# Mutations in a minibinder against UPF0225 protein CTY14_00040

The target was UPF0225 protein CTY14_00040.

Target sequence: MSECPCGSGNAYQACCEQYHLGIAAPNAEALMRSRYSAYVLKLEAYLLTTWHPDTRPADLNLNQDPIKWLGLQVKKYKKIDENHAVVEFVARYKHADNLSGRAERLHETSQFERIHANWYYLNGDHQ

Starting binder sequence: NKEEKYLLFYKKQYLNNAKEILKQNKKYSKKIILKFIKKILKNIKETIKESKSKKFKSELKIIYIKILILVYDFYGGDPEVIKYLIKD

Predicted structure:
């Protein structure tokens, strides 16, 4: 059994897979972790369907994405109210054409909104 | 209209999610598959509950029933499947 890419320490089948199969994430942190795992696994449909309708891109073109994800660290989770939350995280990565170089960091505070009992990624503010 | 856009999105996604879960039948037992389907159905109920639109509610109730029929047919018309899925 391989560990879930999200860094929870659980096996994928016992962690993010249920969300990737369409079970609603119970909160924004779970959604955020499942979306990171989806980037690692190149699950483009999942990323688009969990993206807020108002900010959703037309496509992500993940199969052409040269990013190799190296890990996720969730820094802070804050539920603002019943329908709004933020998650601060650091993800590390390398470009596929420069794997011998130093890892790079994505440090983001992501906003999430709950619409009709379902959480969505709204946007991110990188630091 | 914004709720109409959400309605079309939900109708497609709930039905697709149920179909994708059923495709996992060789990886997961029937009991686990039905557990996953039940979670989808509960989320549909909560989505219906949180809308004020009669059209929104009625159309998602149709999707709920379509998923029940889909799963029932998938398991060879076993009435115990329906009993399990609709039990609170």
């Amino acid at each position: 059994m391989s560990e879930c890419p999200c860094g929870s320490g659980n096996a994928y089948q016992a962690c993010c897979e249920q969300y990737h199969l369409g079970i609603a994430a119970p909160n924004a942190e779970a959604l955020m972790r499942s979306r990171y795992s989806a980037y690692v696994l190149k699950l483009e449909a999942y990323l688009l369907t969990t993206w807020h309708p108002d900010t959703r891109p037309a496509d992500l073109n993940l199969n052409q994405d040269p990013i190799k994800w190296l890990g996720l660290q969730v820094k802070k989770y804050k539920k603002i109210d019943e329908n709004h939350a933020v998650v601060e995280f650091v993800a590390r990565y390398k470009h596929a054409d420069n794997l011998s170089g130093r890892a790079e960091r994505l440090h983001e505070t992501s906003q999430f909104e709950r619409i009709h009992a379902n959480w969505y990624y709204l946007n991110g503010d990188h630091q | 209209n914004k709720e109409e856009k959400y309605l079309l999105f939900y109708k497609k996604q709930y039905l697709n999610n149920a179909k994708e879960i059923l495709k996992q039948n060789k990886k997961y037992s029937k009991k686990i598959i039905l557990k996953f389907i039940k979670k989808i159905l509960k989320n549909i109920k909560e989505t219906i509950k949180e809308s004020k639109s009669k059209k929104f509610k009625s159309e998602l109730k149709i999707i709920y029933i379509k998923i029940l029929i889909l799963v029932y047919d998938f398991y060879g018309g076993d009435p115990e499947v329906i009993k399990y899925l609709i039990k609170d």

All structures and binding effects described here were computed, and none was measured.

Design 1. Y14S+T47L changed the binder's first and second helices. Tyr14 had only grazed target Asn118, while Thr47 had rested against target His116 and hydrogen-bonded to its backbone and to Asn118. In this binder, the pair sharply reduced predicted binding, so the starting design remained the incumbent, the best so far. Ser14 made no steady contact, and Leu47 still met His116 but without the hydrogen bonds, which a leucine side chain cannot form. Binder Tyr6, Tyr10 and Ile40 also lost contacts, although others appeared. The missing threonine hydroxyl was a plausible cause, but either mutation could have been responsible.

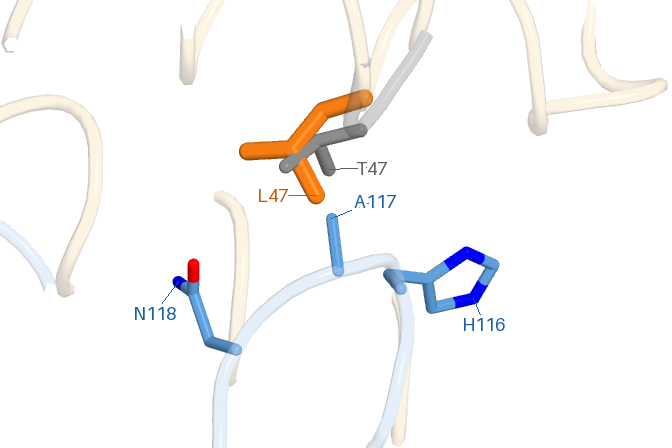
T47L near target His116, Ala117 and Asn118, with the old side chain in gray, the new one in orange and target residues in blue. In every panel, a dashed line is a polar contact in that particular model; the description keeps to bonds found in a majority of the models.

Design 2. N43S shortened a residue on the binder's second helix that had hydrogen-bonded to target Asn118 and the backbone of Ala117. The mutation appeared to impair modelled binding severely and was dropped. Ser43 only brushed Asn118, and binder Thr47, a helical turn away, lost its own bond to that residue. Serine was probably too short to replace an amide that can both donate and accept hydrogen bonds.

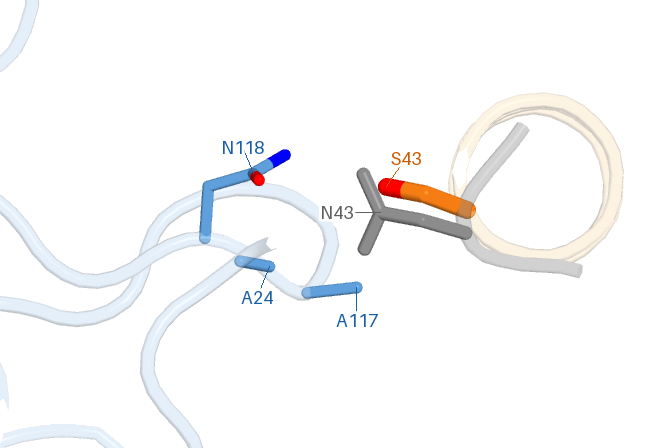
N43S beside target Ala24, Ala117 and Asn118.

Design 3. F36V replaced a second-helix ring that had lain against target Ile23. Next to the incumbent, the variant was predicted to bind about equally well, and it was not adopted. Val36 touched target Leu21 as well as Ile23, while contacts elsewhere came and went. A smaller hydrophobic side chain seemed sufficient for this nonpolar patch.

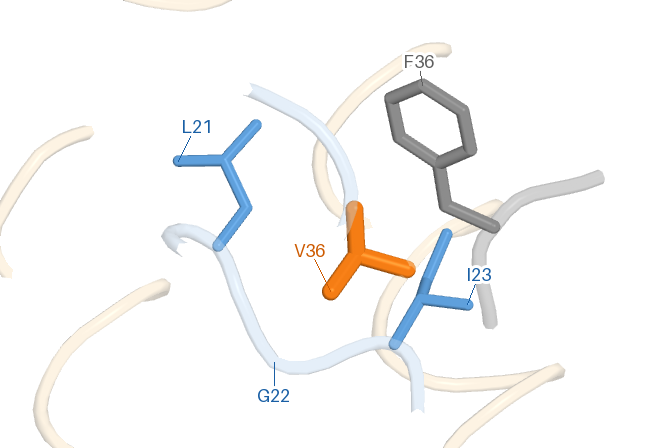
F36V with target Leu21, Gly22 and Ile23.

Design 4. Y6V+K39Y altered binder Tyr6, which had nestled against target Pro53, Ile115 and His116, and binder Lys39, which had leaned on target Ile23. Modelled in complex with the target, the variant seemed a weaker binder and was discarded. Val6 kept Pro53 and Ile115 but not His116, and Tyr39 stayed on Ile23. Binder Lys2 switched its salt bridge from target Asp54 to Glu113, and binder Tyr10 and Ile40 lost some packing. Valine may have underfilled the space left by the ring, though its effect was not isolated.

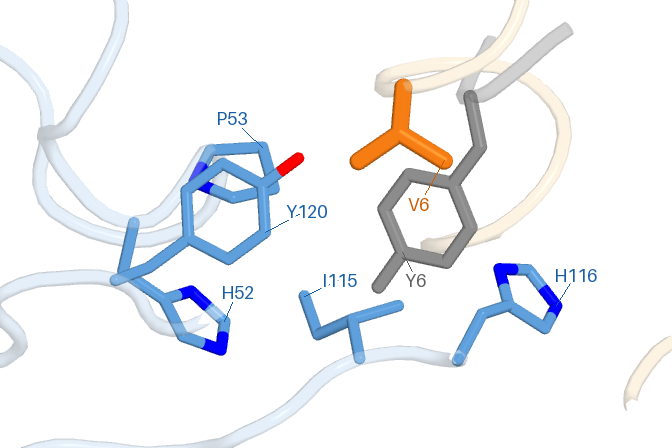
Y6V among target Pro53, Ile115, His116 and Tyr120.

Design 5. Y6F+E50L removed the hydroxyl from that same binder tyrosine and replaced a second-helix glutamate. Glu50 had formed a salt bridge with target Arg114, lain against His116 and Ala117, and hydrogen-bonded to the Ala117 backbone. By the calculations, the pair boosted binding, and the variant became the incumbent. Phe6 sat against target Pro53, Ile115 and Tyr120. Leu50 kept the packing on His116 and Ala117 without the polar links, while binder Glu46 gained contact with Ala117 and binder Thr47 lost its bond to target Asn118. More hydrophobic side chains may have suited these surfaces, but neither mutation could be credited alone.

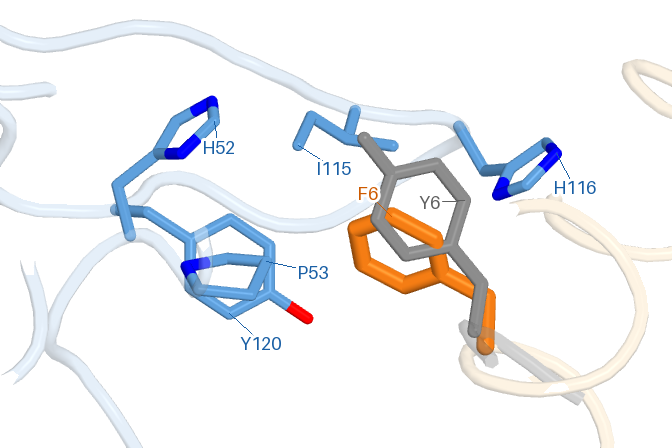
Y6F among target Pro53, Ile115, His116 and Tyr120.

Design 6. Y10K concerned a first-helix tyrosine that had packed against target His116 and hydrogen-bonded to it and to the backbone of Ile115. It helped predicted binding and joined Y6F+E50L in the incumbent. Lys10 gave up those contacts for a hydrogen bond to target Tyr120. Binder Phe9, Ile21 and Ser51 gained packing on target Arg56, Leu21 and His116, respectively, while binder Tyr14 and Phe36 lost contacts. The flexible, positively charged side chain may have let the helices settle more favorably on the target.

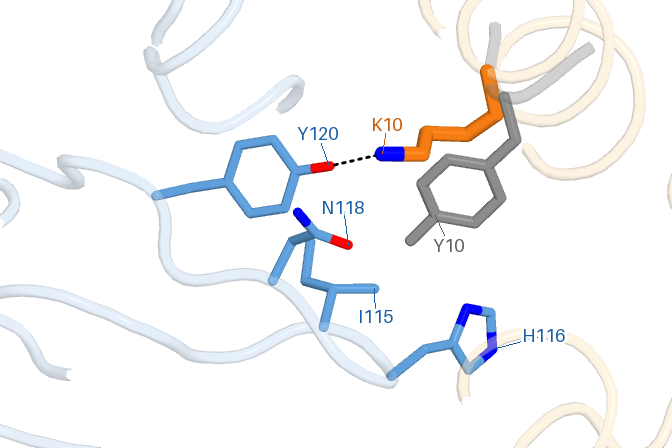
Y10K with target Ile115, His116, Asn118 and Tyr120.

Design 7. L7F+K35R changed residues on the binder's first and second helices, neither of which had been in steady contact with the target. In this binder, the pair reduced computed binding and was not kept. Phe7 and Arg35 made no lasting contact either, and the only difference was that binder Phe36 reached target Gln18. The contacts did not explain the decline.

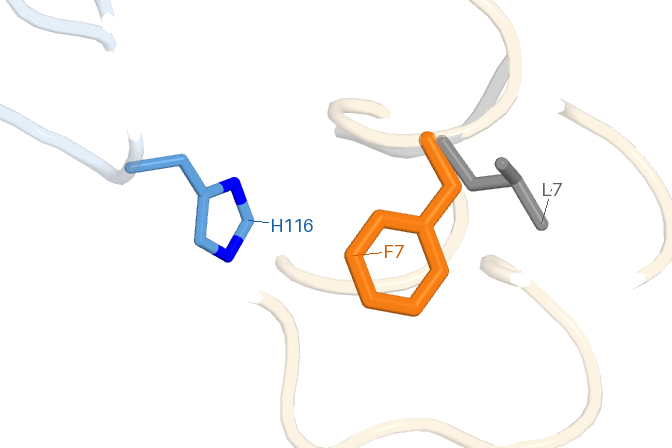
L7F with target His116.

Design 8. N43S was applied again, now to the incumbent carrying Y6F+Y10K+E50L, in which binder Asn43 still hydrogen-bonded to target Asn118 and the Ala117 backbone. It appeared to impair predicted binding greatly and was rejected. Ser43 merely skimmed target Ala24 and Asn118, and binder Ile21 and Ser51 lost their packing. A new bond from binder Lys10 to Asn118 did not compensate. As in design 2, the reach and geometry of the asparagine seemed to matter more than polarity alone.

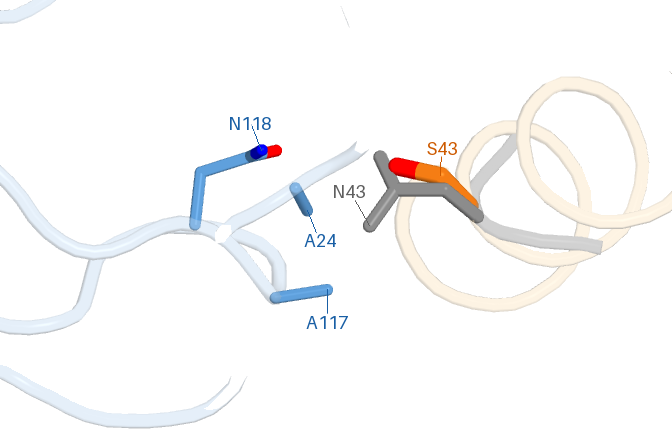
N43S near target Ala24, Ala117 and Asn118.

Design 9. F9Y+Y14Q altered the binder's first helix, where Phe9 had rested on target Thr49 and Arg56, and Tyr14 had hardly reached target Asn118. Next to the incumbent, the variant was expected to bind far worse, and it was set aside. Tyr9 had no stable contact, while Gln14 hydrogen-bonded to the backbone of target Gly22. Binder Lys27 and Tyr28 picked up target Gln13, but binder Phe6 and Ser51 lost target Ile115 and His116, respectively. The pair may have shifted the binder toward one end of the site at the expense of the other.

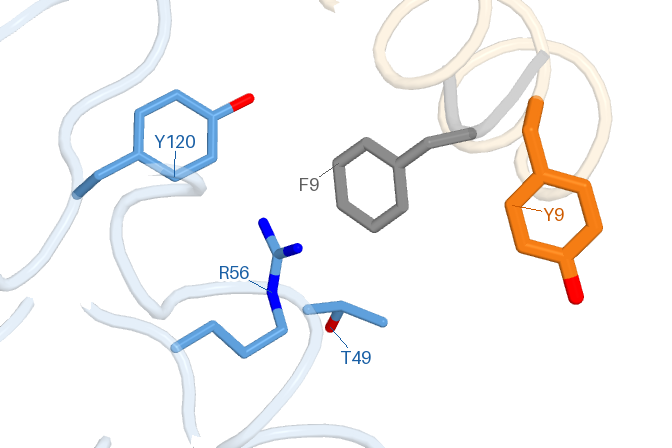
F9Y beside target Thr49, Arg56 and Tyr120.

Design 10. F6L removed the binder ring that had fitted against target Pro53, Ile115 and Tyr120. In the modelled complex, the variant seemed a weaker binder, so Phe6 stayed. Leu6 made only glancing contact with target Ile115, His116 and Tyr120. Hydrophobicity alone was apparently not enough, and a broad aromatic ring probably spanned this patch better, a reading also consistent with the valine in design 4.

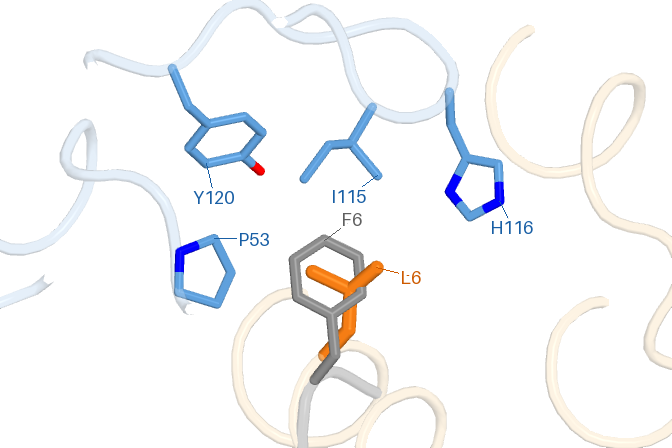
F6L among target Pro53, Ile115, His116 and Tyr120.

Design 11. E3R reversed a charge near the start of the binder's first helix, where Glu3 had no steady target partner. According to the prediction, it compromised binding, and the incumbent stood. Arg3 found no partner either. Binder Phe9 lost target Arg56 and binder Ile21 lost target Leu21, while contacts formed with target Gln13 and Gln18. Longer-range electrostatics might have contributed, but no direct contact at this position accounted for the result.

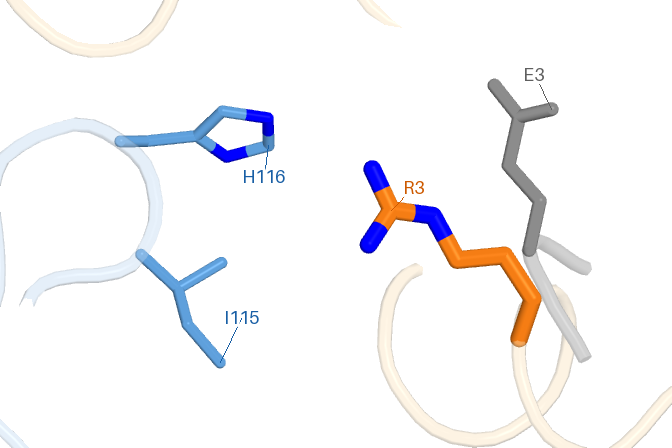
E3R with target Ile115 and His116.

Design 12. Y72F took the hydroxyl off a tyrosine on the binder's third helix that had made no regular contact with the target. It left predicted binding about the same and was not carried forward. Phe72 likewise stayed clear of the target and the interface was unchanged, suggesting that the hydroxyl contributed little.

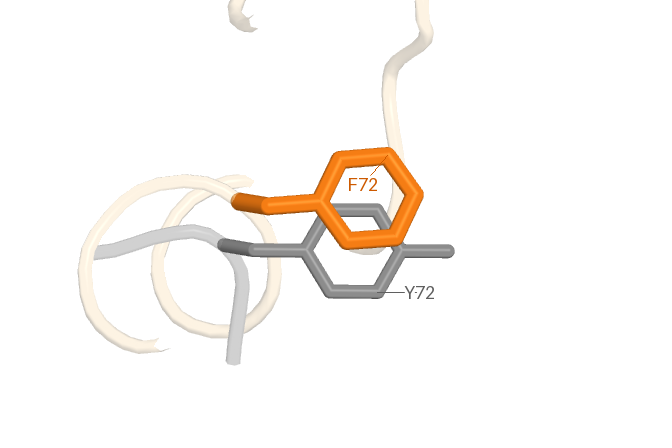
Y72F, with no target residue close enough to be drawn.

Design 13. K39S shortened the second-helix lysine that had leaned on target Ile23. In this binder, the mutation did not appreciably alter computed binding, and the incumbent was retained. Ser39 still touched Ile23, and no other contact changed. Neither the length nor the charge of the lysine seemed necessary here.

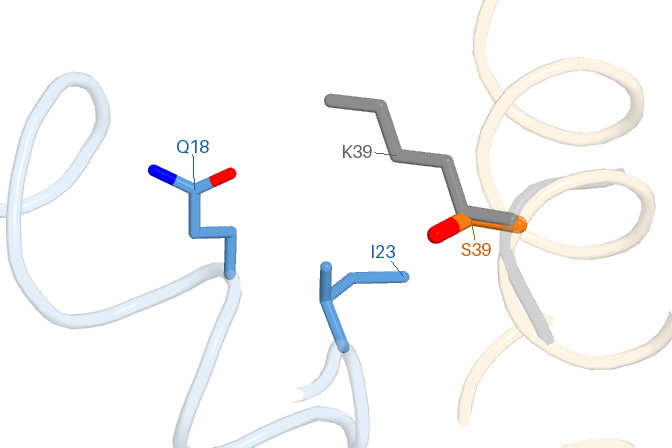
K39S beside target Gln18 and Ile23.

Design 14. F9Y, this time alone, added a hydroxyl to the binder ring lying on target Thr49 and Arg56. It appeared to impair modelled binding and was dropped. Tyr9 preserved that packing and even added a hydrogen bond to the Thr49 backbone, so the contacts offered no obvious cause. One possibility was that pulling the hydroxyl away from water cost more than the new bond repaid. A poorly accommodated hydroxyl would also fit the disengaged Tyr9 of design 9.

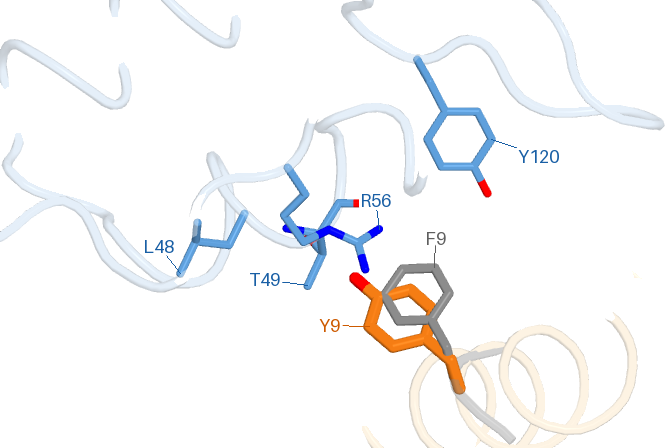
F9Y with target Leu48, Thr49, Arg56 and Tyr120.

Design 15. I40V+N43S trimmed neighboring side chains on the binder's second helix. Ile40 had covered target Gly22 and Ile23, and Asn43 had hydrogen-bonded to target Ala117 and Asn118. Compared with the incumbent, the variant was predicted to bind much worse, and it was discarded. Val40 scarcely reached Gly22, Ser43 only brushed Ala117 and Asn118, and binder Phe6, Leu50 and Ser51 lost some packing. Because N43S alone had already caused a large predicted loss, the cost of the valine remained uncertain.

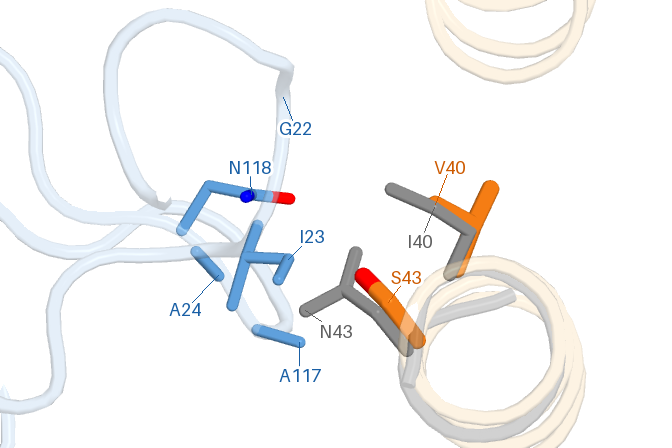
I40V+N43S near target Gly22, Ile23, Ala117 and Asn118.

Design 16. I40W put the largest side chain where binder Ile40 had met target Gly22 and Ile23. Modelled with the target, the variant seemed a far weaker binder and was rejected. It could not be placed reliably on the target, so no new contacts could be assigned. The rigid indole was probably too bulky for a spot where the helix ran close to a target loop.

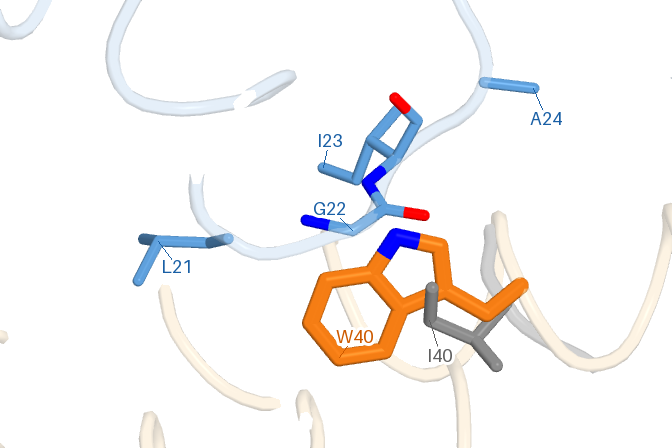
I40W laid onto the earlier design's pose, with target Leu21, Gly22, Ile23 and Ala24.

Design 17. K10D put a short, acidic residue in place of the binder lysine that had hydrogen-bonded to target Tyr120. By the calculations, it severely compromised binding, and Lys10 stayed. Asp10 still bonded to Tyr120, and although binder Ser51 lost target His116, new contacts formed elsewhere. That hydrogen bond alone therefore could not explain the advantage of lysine. Positive charge or flexible reach may have favored it over both tyrosine and aspartate, and aspartate also tends to destabilize the middle of a helix.

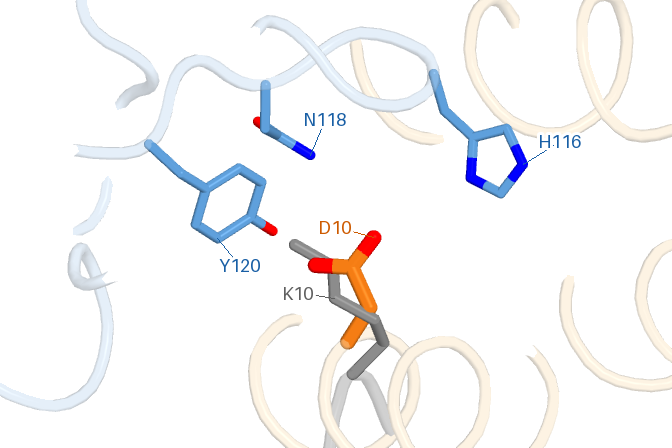
K10D beside target His116, Asn118 and Tyr120.

The best design overall was design 6, which carried Y6F+Y10K+E50L. It was predicted to bind better than the starting design, and its interface was modelled with confidence.

Final binder sequence: NKEEKFLLFKKKQYLNNAKEILKQNKKYSKKIILKFIKKILKNIKETIKLSKSKKFKSELKIIYIKILILVYDFYGGDPEVIKYLIKD

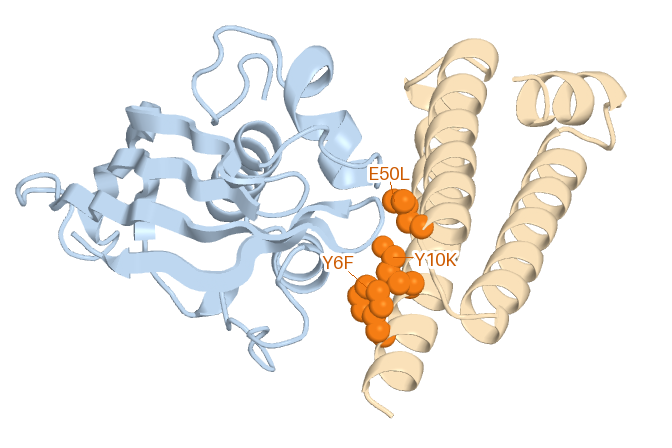
The whole final complex, with the target in pale blue, the binder in pale orange and the side chains of Y6F+Y10K+E50L as orange spheres.

Taken together, the predictions favored a binder whose first two helices engaged the target loops around Ile23 and His116 to Asn118. The clearest preference was for asparagine at binder position 43, hydrogen-bonded to target Ala117 and Asn118. Beside it, they favored isoleucine at position 40 against target Gly22 and Ile23. Binder Thr47 and Leu50 covered target His116, although the support for each came only from paired mutations.

On the binder's first helix, the predictions favored phenylalanine at position 6 against target Pro53, Ile115 and Tyr120, phenylalanine at position 9 against target Thr49 and Arg56, and lysine at position 10 reaching target Tyr120. Salt bridges from binder Lys2 and Lys27 to target Asp54 and Glu17, respectively, were present but never directly tested. Binder positions 36 and 39 tolerated smaller side chains.

The changes to avoid, by these predictions, were serine at binder position 43, tryptophan at 40, aspartate at 10, tyrosine at 9 and a smaller aliphatic side chain at 6. An added hydrogen bond did not guarantee better predicted binding, and residues without steady target contacts were not always free to change.